# Substitutions in a nanobody designed against a cyanobacterial dehydratase

The target is a putative pterin-4-alpha-carbinolamine dehydratase from Cyanophyceae. The binder, a nanobody (VHH), is modelled against a largely helical site on its surface.

Target sequence: MPLIIAANLGLLPASATANDIPLTQTEIDQKIQTIPQWQQSKQTITRTFEFKNFVEAIAFVDQLVEPAEAAQHHPDLTISYNKVTVSLSSHDAGGLTDQDFALAKTISNIAK

Starting binder sequence: EVQLVESGGGLVQPGGSLRLSCAASGFISEYDWDSWVRQAPGKGLEWVADIHVGNDNKYYVDSVKGRFTISRDNAKKSLYLQMNSLRAEDTAVYYCAREGFDPSEGGYVFHRGQGTLVTVSS

Folding the sequences together gives this model.
Amino acid sequence: MPLIIAANLGLLPASATANDIPLTQTEIDQKIQTIPQWQQSKQTITRTFEFKNFVEAIAFVDQLVEPAEAAQHHPDLTISYNKVTVSLSSHDAGGLTDQDFALAKTISNIAK
Amino acid sequence: EVQLVESGGGLVQPGGSLRLSCAASGFISEYDWDSWVRQAPGKGLEWVADIHVGNDNKYYVDSVKGRFTISRDNAKKSLYLQMNSLRAEDTAVYYCAREGFDPSEGGYVFHRGQGTLVTVSS
């Protein structure tokens, strides 16, 4: 009696999404072209944004809150006077994922 | 849910033009990106053009700048790619895609259509 199959279907965890699987280096090389001012270092992408002054830098950081919360994915931030360095990675996935690049595009668009 | 259906592909001579359309349904957010990606025979996916839903900012891969134009029509829920001065290397299956964030869906979301074939040949 294959009751195991029926019980497993009812108790299976949610399917992993594409954003749970790290990208290959070939895929990373393609996606970095959509965010040309970002640099890859191992499994992290990073960009330093420069603003007119500290007020503008903090205003930029404040604008990152809503999209990072919507993504349920949060960048590392370093603020150095008028410069904000933003770093993205997916530690739980073991490498860069689609959501890292999608959030990087959104952050870049906010900076414009 | 989000559904994307491409149309407008076909056979065209070099130097010709095509206009691709993508009918999109489902949720849309001001943080979403609509894009065209393509896959040439025997190659991986290549991002061609992006457009931001919230402010219509547009980005193109260098090989198509000045020849292709991405656009959206919010009222018709449609995404377009106007392709001019087509070259043989533009031959590919073209996909429209929507990428964004929805906390009710676990954050990151990605949707792609089934594709439409563009062949540029003499």
């Amino acid at each position: 009696m294959p009751l195991i199959i029926a019980a497993n279907l009812g108790l299976l965890p949610a399917s992993a999404t594409a954003n749970d699987i790290p990208l290959t280096q070939t895929e990373i090389d393609q996606k970095i072209q959509t965010i040309p001012q970002w640099q890859q270092s191992k499994q992290t992408i990073t960009r330093t944004f420069e603003f007119k002054n500290f007020v503008e830098a903090i205003a930029f950081v404040d604008q990152l809150v809503e999209p990072a919360e919507a993504a349920q994915h949060h960048p590392d931030l370093t603020i150095s006077y008028n410069k904000v360095t933003v770093s993205l990675s997916s530690h739980d996935a073991g490498g860069l994922t689609d959501q890292d690049f999608a959030l990087a595009k959104t952050i870049s668009n906010i900076a414009k | 849910e989000v559904q994307l259906v491409e149309s407008g592909g076909g056979l065209v001579q070099p130097g010709g033009s095509l206009r691709l359309s993508c009918a999109a349904s489902g949720f849309i957010s001001e943080y979403d990106w609509d894009s065209w990606v393509r896959q040439a025979p025997g190659k991986g996916l290549e991002w061609v053009a992006d457009i931001h839903v919230g402010n219509d900012n547009k980005y193109y891969v260098d090989s198509v700048k000045g020849r292709f134009t991405i656009s959206r029509d919010n009222a018709k829920k449609s995404l377009y790619l106007q392709m001019n001065s087509l070259r043989a290397e533009d031959t590919a299956v073209y996909y429209c895609a929507r990428e964004g964030f929805d906390p009710s869906e676990g954050g990151y979301v990605f949707h792609r259509g089934q594709g439409t074939l563009v062949t540029v040949s003499s």

The site combines small and nonpolar target residues (Ala70, Ala71, Ala102, Leu103) with charged and polar ones (Glu66, Lys105, Asn109), and extends to Gln33, Thr34 and Pro36. Numbering is sequential along each chain and follows no antibody scheme. All structures and effects on binding are computed estimates that have not been tested experimentally. Each trial is compared with the parent sequence, meaning the best design up to that point.

## 1. Trp33Tyr/Pro103His

Trp33 in the binder's CDR1 rests against target Lys105 and Asn109. Pro103 in CDR3 contacts target Ala70 and makes a backbone hydrogen bond to Gln72. Together, the substitutions are predicted to disfavor binding, and the parent sequence is kept. The variant has no reliable pose, and neither change can be singled out.

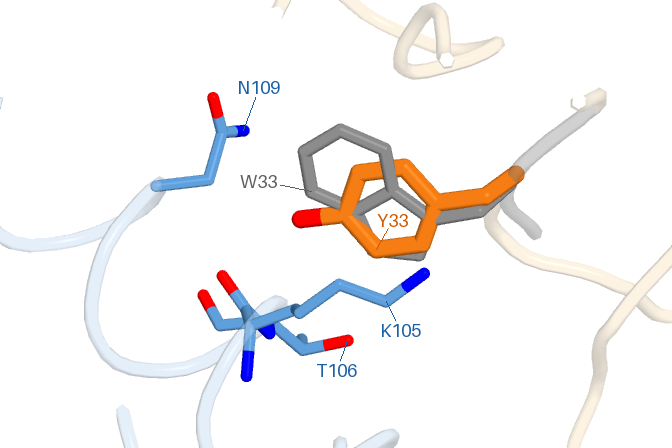
Trp33Tyr laid onto the parent pose, with the old side chain in gray, the new one in orange and target Lys105, Thr106 and Asn109 in blue. Dashes in these pictures mark polar contacts in a single prediction; only those that persist from model to model count as bonds in the text.

## 2. Phe101Tyr/Phe110Tyr

In CDR3, Phe101 sits on target Ala70, Ala71, Ala102 and Leu103, while Phe110 has no consistent target contact. The pair amounts to a predicted downgrade to binding and is dropped. Each substitution adds a hydroxyl, but the modelled complex is too uncertain to show what either does.

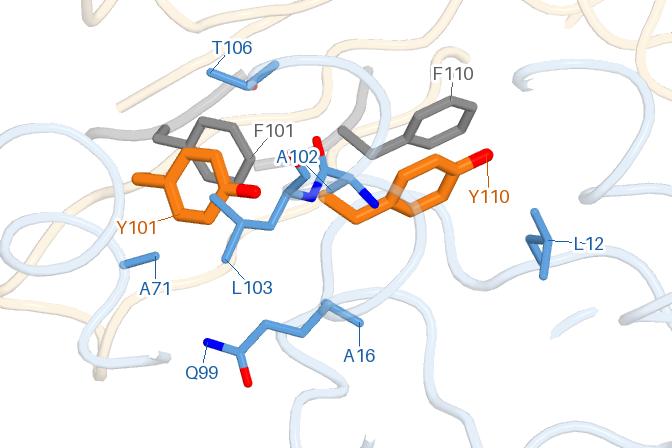
Phe101Tyr/Phe110Tyr, with target residues including Ala71, Ala102 and Leu103.

## 3. Tyr59Lys/Asp102Tyr

Tyr59 in CDR2 hydrogen-bonds to target Lys112, and Asp102 in CDR3 grazes target Ala70. If both substitutions are made, the binder is expected to bind about equally well, so the parent sequence stays. No dependable pose shows whether both changes are tolerated or one offsets the other.

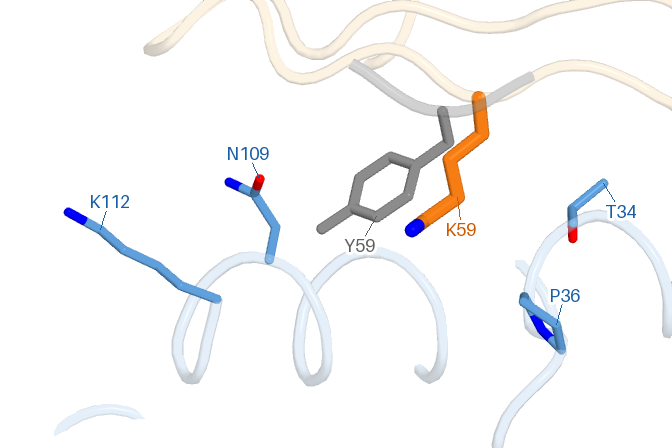
Tyr59Lys, with target Thr34, Pro36, Asn109 and Lys112.

## 4. Phe101Tyr

Binder Phe101, which covers the target's alanine-rich patch and Leu103, is now changed alone. This substitution disfavors binding in the prediction and is not retained. Its new contacts cannot be assigned, but a plausible cost is burying a hydroxyl among side chains that offer it no hydrogen bond.

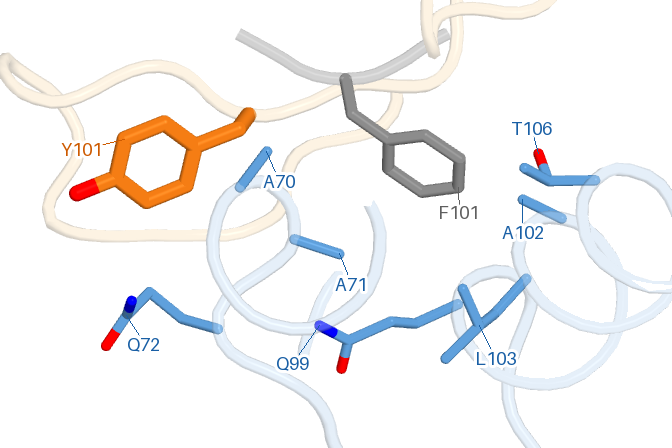
Phe101Tyr, with target residues including Ala70, Ala71, Ala102 and Leu103.

## 5. Trp33Ile

The bulky binder Trp33 lies against target Lys105 and Asn109. Trp33Ile counts as an upgrade to predicted binding, and the variant becomes the parent sequence. Ile33 contacts target Ala102 and Lys105, and binder Asp50 gains packing against Lys105, its salt-bridge partner. The smaller aliphatic side chain may leave this lysine more room to settle against the binder.

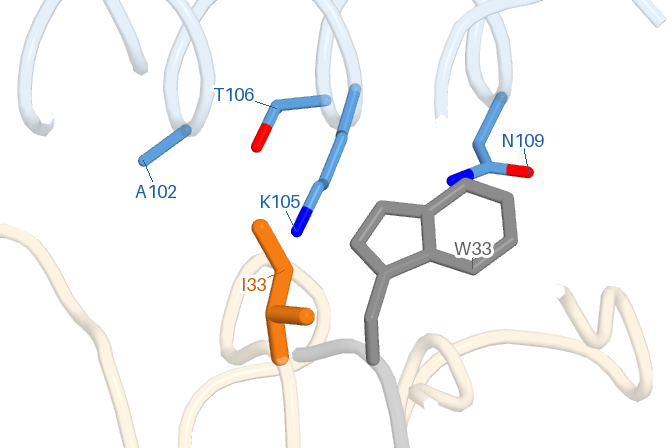
Trp33Ile, with target Ala102, Lys105, Thr106 and Asn109.

## 6. Tyr59Asn/Gly106Met

Binder Tyr59 now leans on target Thr34 and Pro36, while Gly106 in CDR3 skims target Ala71 and Gln72. With both substitutions, the binder is predicted to bind far worse, and neither is kept. No reliable pose emerges. Lost packing at position 59 or crowding in CDR3 could be responsible.

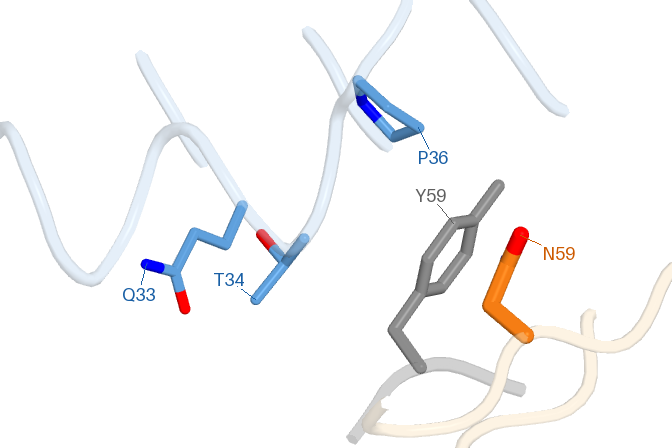
Tyr59Asn, with target Gln33, Thr34 and Pro36.

## 7. Glu30Lys

Glu30 in CDR1 lies near the like-charged target Glu66. Reversing the binder's charge here is computed to disfavor binding, and the parent sequence stands. Lys30 finds no stable partner, and binder Tyr31 loses its packing against target Glu66, Pro67 and Thr106. That loss may outweigh any relief from repulsion.

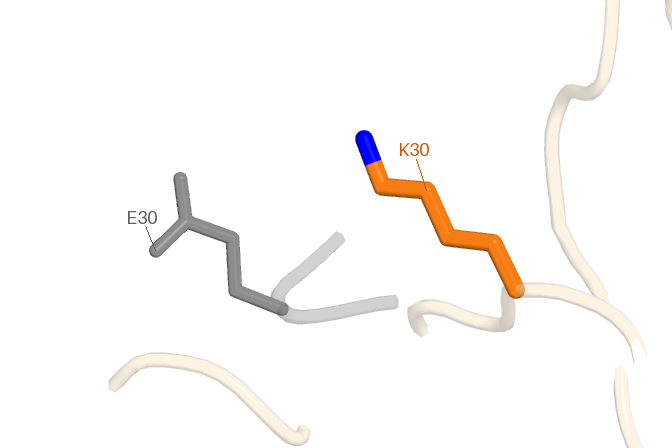
Glu30Lys, with the old binder laid onto the new pose and no target residue near enough to draw.

## 8. Tyr108Phe

Tyr108 in CDR3 contacts target Asp98, Gln99 and Ala102. Removing its hydroxyl is a large downgrade to modelled binding, so the tyrosine stays. The variant cannot be placed with confidence, and the parent's contacts, which include no hydrogen bond from this residue, do not explain so large a loss.

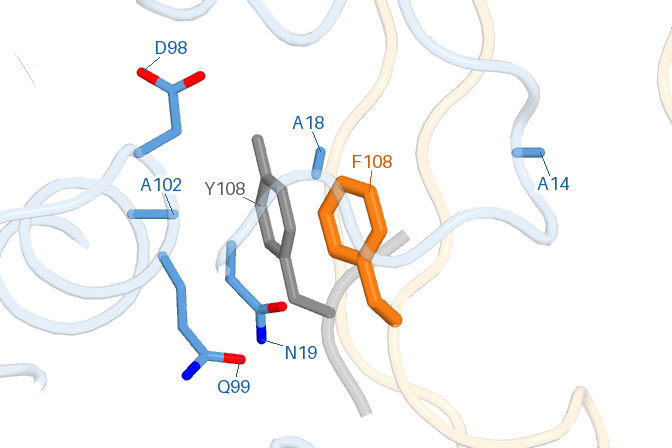
Tyr108Phe laid onto the parent pose, with target residues including Asn19, Asp98, Gln99 and Ala102.

## 9. Phe101Gln/Gly107Pro

Binder Phe101 occupies the nonpolar patch, and Gly107 lightly brushes target Ala70, Ala71 and Gln72. If both are replaced, the binder is expected to bind far worse, and the pair is set aside. The pose is uncertain. Glutamine may be too polar for the patch, and proline may restrict the loop.

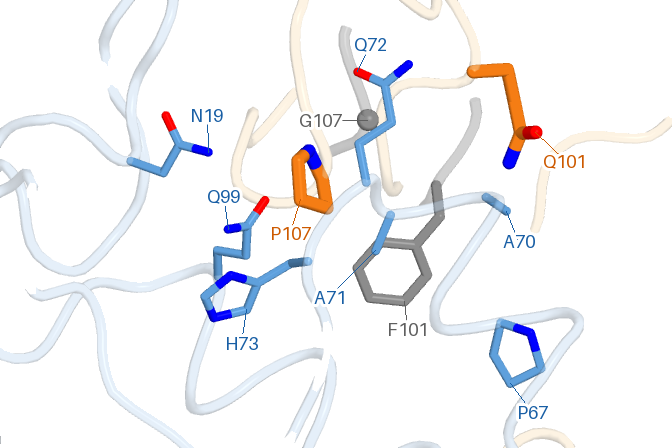
Phe101Gln/Gly107Pro laid onto the parent pose, with target residues including Ala70, Ala71 and Gln72.

## 10. Ile33Trp/Phe101Lys

Binder Ile33 touches target Ala102 and Lys105, next to the patch covered by binder Phe101. The two substitutions are predicted to strongly disfavor binding and are discarded. No credible pose is obtained. Restoring tryptophan reverses trial 5, and a charge on the nonpolar patch probably adds to the cost.

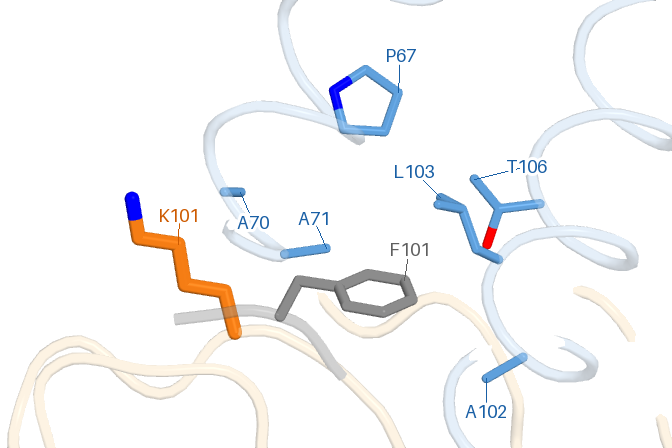
Phe101Lys laid onto the parent pose, with target residues including Ala70, Ala71, Ala102 and Leu103.

## 11. Pro103Ser/Tyr108Leu

Binder Pro103 rests on target Ala70, and binder Tyr108 on target Asp98, Gln99 and Ala102. This pair represents a large predicted downgrade to binding, leaving the parent sequence unchanged. The new contacts are unresolved. Serine could loosen CDR3, but its effect cannot be separated from that of leucine.

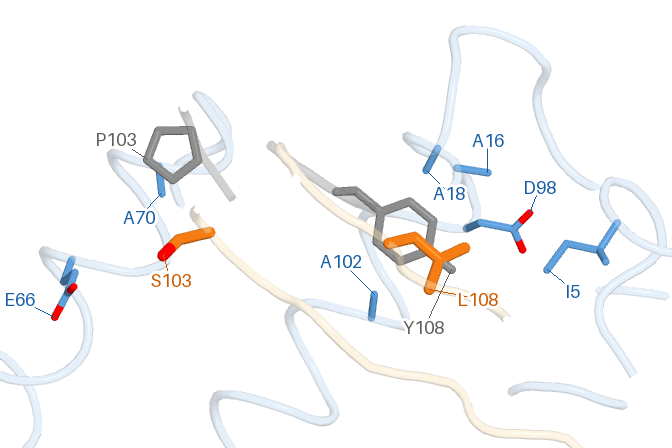
Pro103Ser/Tyr108Leu, with target residues including Ala70, Asp98 and Ala102.

## 12. Phe101Pro/Gly106Pro

Binder Phe101 covers the alanine-rich patch, whereas Gly106 only just reaches target Ala71 and Gln72. With proline at both positions, the binder is predicted to bind far worse, and the variant is dropped. It has no trustworthy pose. Loss of the aromatic ring and distortion of the CDR3 backbone are both plausible causes.

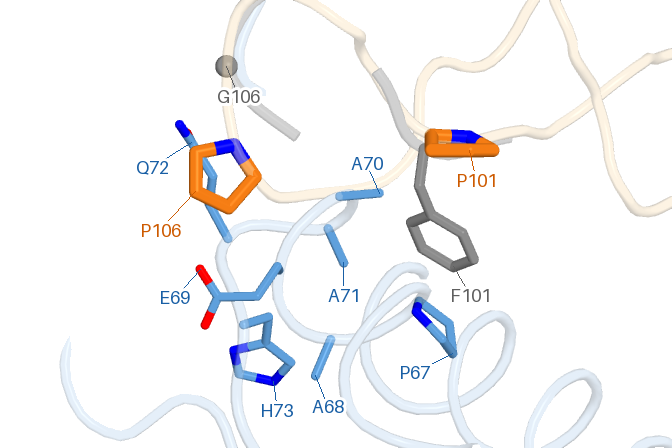
Phe101Pro/Gly106Pro laid onto the parent pose, with target residues Pro67 through His73.

## 13. Glu30Lys/Asp34Met

In CDR1, Glu30 sits near target Glu66, and Asp34 makes no persistent target contact. Together these substitutions are computed to favor binding, and both enter the parent sequence. Lys30 makes only marginal contact with target Glu66, and Met34 has no steady contact.

Because Glu30Lys alone is unfavorable on the same parent, Asp34Met accounts for the difference, at least when Lys30 is present. The contacts do not explain why, although methionine might support CDR1 from within the nanobody.

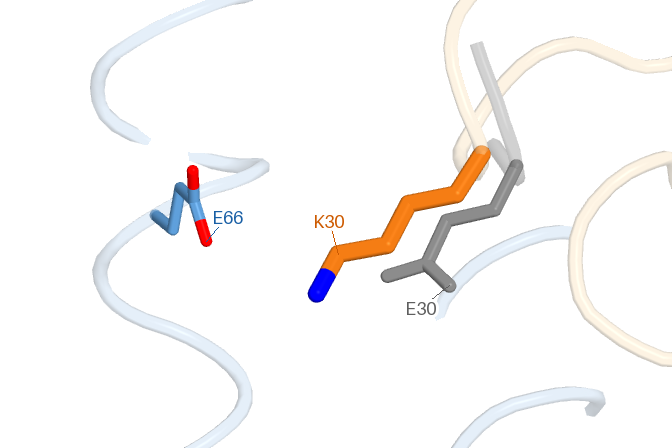
Glu30Lys, with target Glu66.

## 14. Lys58Thr/Tyr59Leu

In CDR2, Lys58 has no regular target partner, and Tyr59 touches target Thr34. The pair is an upgrade to predicted binding and is carried forward. Leu59 contacts both target Thr34 and Pro36, while Thr58 grazes target Lys112. Binder framework residue Trp47 gains contact with target Gln33, and binder Ile33 loses target Ala102. Leucine may fit this edge of the site more closely, though the two substitutions are not tested separately.

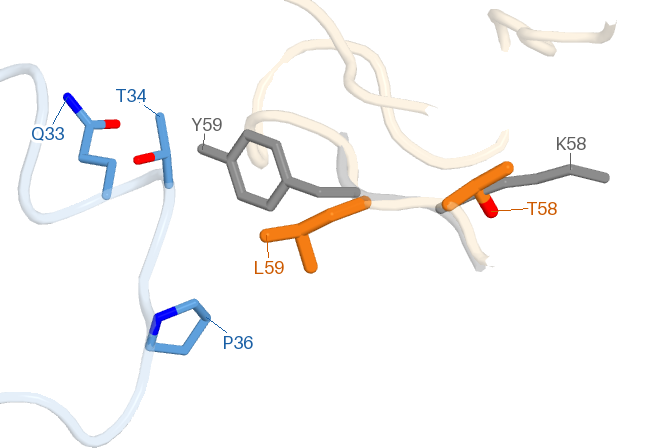
Lys58Thr/Tyr59Leu, with target Gln33, Thr34 and Pro36.

## 15. His52Ala/Gly107Ile

His52 in CDR2 lies against target Lys105 and Asn109, and binder Gly107 skims target Ala70, Ala71 and Gln72. If both substitutions are made, the binder is expected to bind worse, so neither is kept. Ala52 reaches only Asn109, and Ile107 has no lasting target contact.

Elsewhere, binder Phe101 loses target Ala70, binder Pro103 loses target Gln72, and binder Asn55 shifts its hydrogen bond to the backbone of target Asn109. New contacts from binder Tyr31 and Glu99 apparently do not compensate.

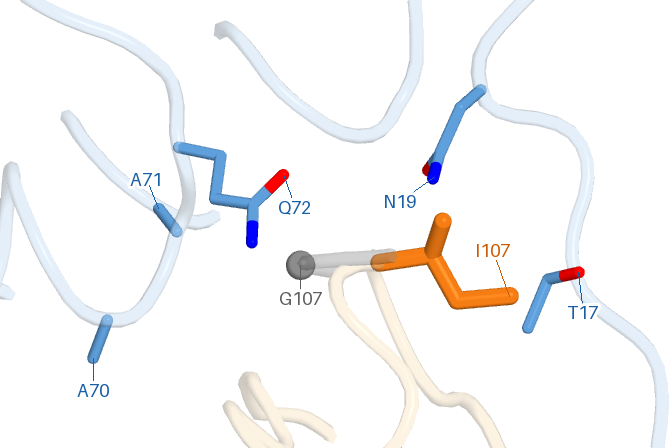
Gly107Ile, with target residues including Ala70, Ala71 and Gln72.

## 16. Tyr31His/Phe101Tyr

Tyr31 in CDR1 hydrogen-bonds to target Glu66 and rests against it and Pro67, while binder Phe101 occupies the nonpolar patch. These substitutions strongly disfavor modelled binding and are not adopted. The pose is unreliable. Phe101Tyr is already unfavorable alone in trial 4, and the shorter histidine may also fail to reach Glu66.

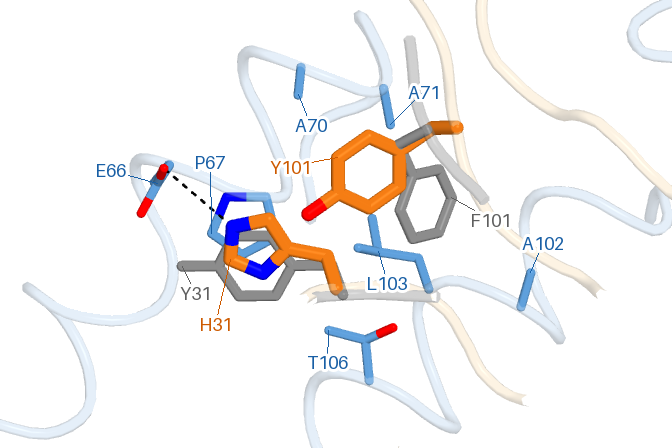
Tyr31His/Phe101Tyr, with target residues including Glu66, Pro67, Ala70 and Leu103.

## 17. Tyr108Val

Binder Tyr108 spans target Asp98, Gln99 and Ala102. Tyr108Val is roughly neutral for predicted binding, and the parent sequence is retained. Val108 contacts target Ala71 and Ala102, while binder Glu99, Phe101 and Phe110 gain packing against target Lys105, Thr106 and Asp98, respectively. This rearrangement may make up for the missing ring and hydroxyl.

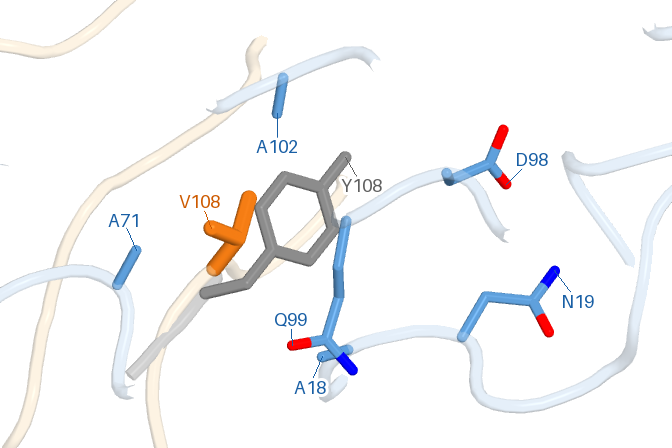
Tyr108Val, with target residues including Ala71, Asp98, Gln99 and Ala102.

## 18. His52Phe/Leu59Tyr

Binder His52 contacts target Lys105 and Asn109, and binder Leu59 contacts target Thr34 and Pro36. With both substitutions, the binder is predicted to bind far worse, and the parent sequence stands. Both positions keep their partners, with Phe52 adding target Thr106 and Tyr59 hydrogen-bonding to the backbone of target Gln33. Binder Asn57 gains packing against target Asn109, while binder Trp47 loses Gln33. The larger side chains may crowd the interface, but the contacts alone do not account for the size of the loss.

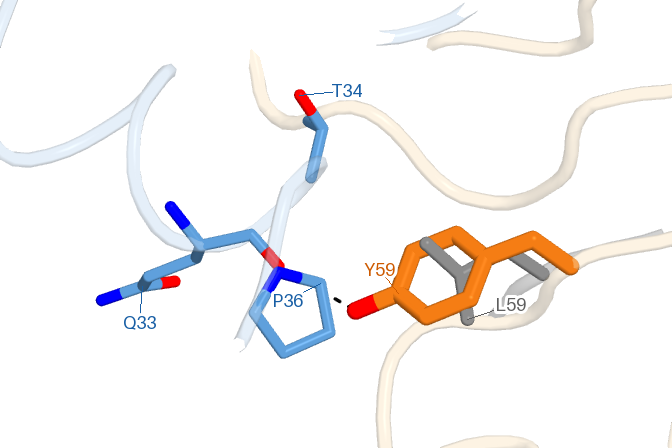
Leu59Tyr, with target Gln33, Thr34 and Pro36.

## Final design and interface preferences

The best design is the variant from trial 14, Glu30Lys/Trp33Ile/Asp34Met/Lys58Thr/Tyr59Leu relative to the start. It is predicted to bind far better than the starting binder, and its interface is modelled with confidence.

Final binder sequence: EVQLVESGGGLVQPGGSLRLSCAASGFISKYDIMSWVRQAPGKGLEWVADIHVGNDNTLYVDSVKGRFTISRDNAKKSLYLQMNSLRAEDTAVYYCAREGFDPSEGGYVFHRGQGTLVTVSS

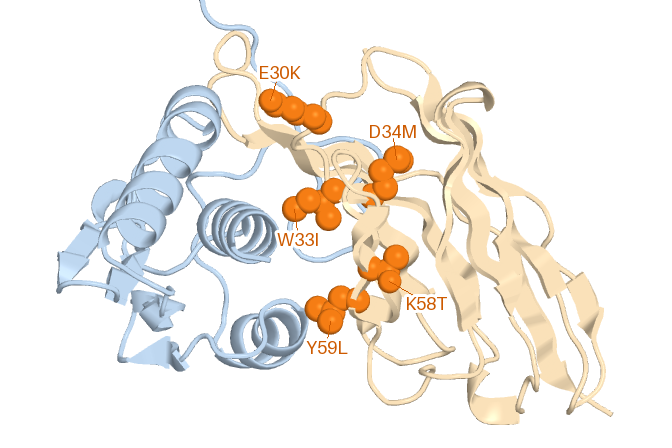
The whole final complex, with the target in pale blue, the binder in pale orange and side chains that differ from the start as orange spheres.

The predictions favor phenylalanine at binder position 101, over target Ala70, Ala71, Ala102 and Leu103, with binder Pro103 alongside. Around target Lys105, they favor the compact aliphatic Ile33 in a binder that also supplies salt bridges from Asp50 and Glu99 and packing from His52. Binder Asn55 and Asn57 hydrogen-bond to target Asn109, and binder Tyr31 to target Glu66. Binder Lys30 forms a salt bridge with Glu66 in the final model, but is favored only together with Met34. Against target Thr34 and Pro36, the preferred binder residue is Leu59, accompanied by Thr58.

The predictions argue against replacing binder Phe101, even with tyrosine, and against a bulky ring at position 33. Every variant that replaces binder His52, Pro103, Gly106 or Gly107 also fares worse, although each carries a second substitution. Binder position 108 follows no simple rule of size or polarity: the predictions accept tyrosine or valine there, but strongly disfavor phenylalanine.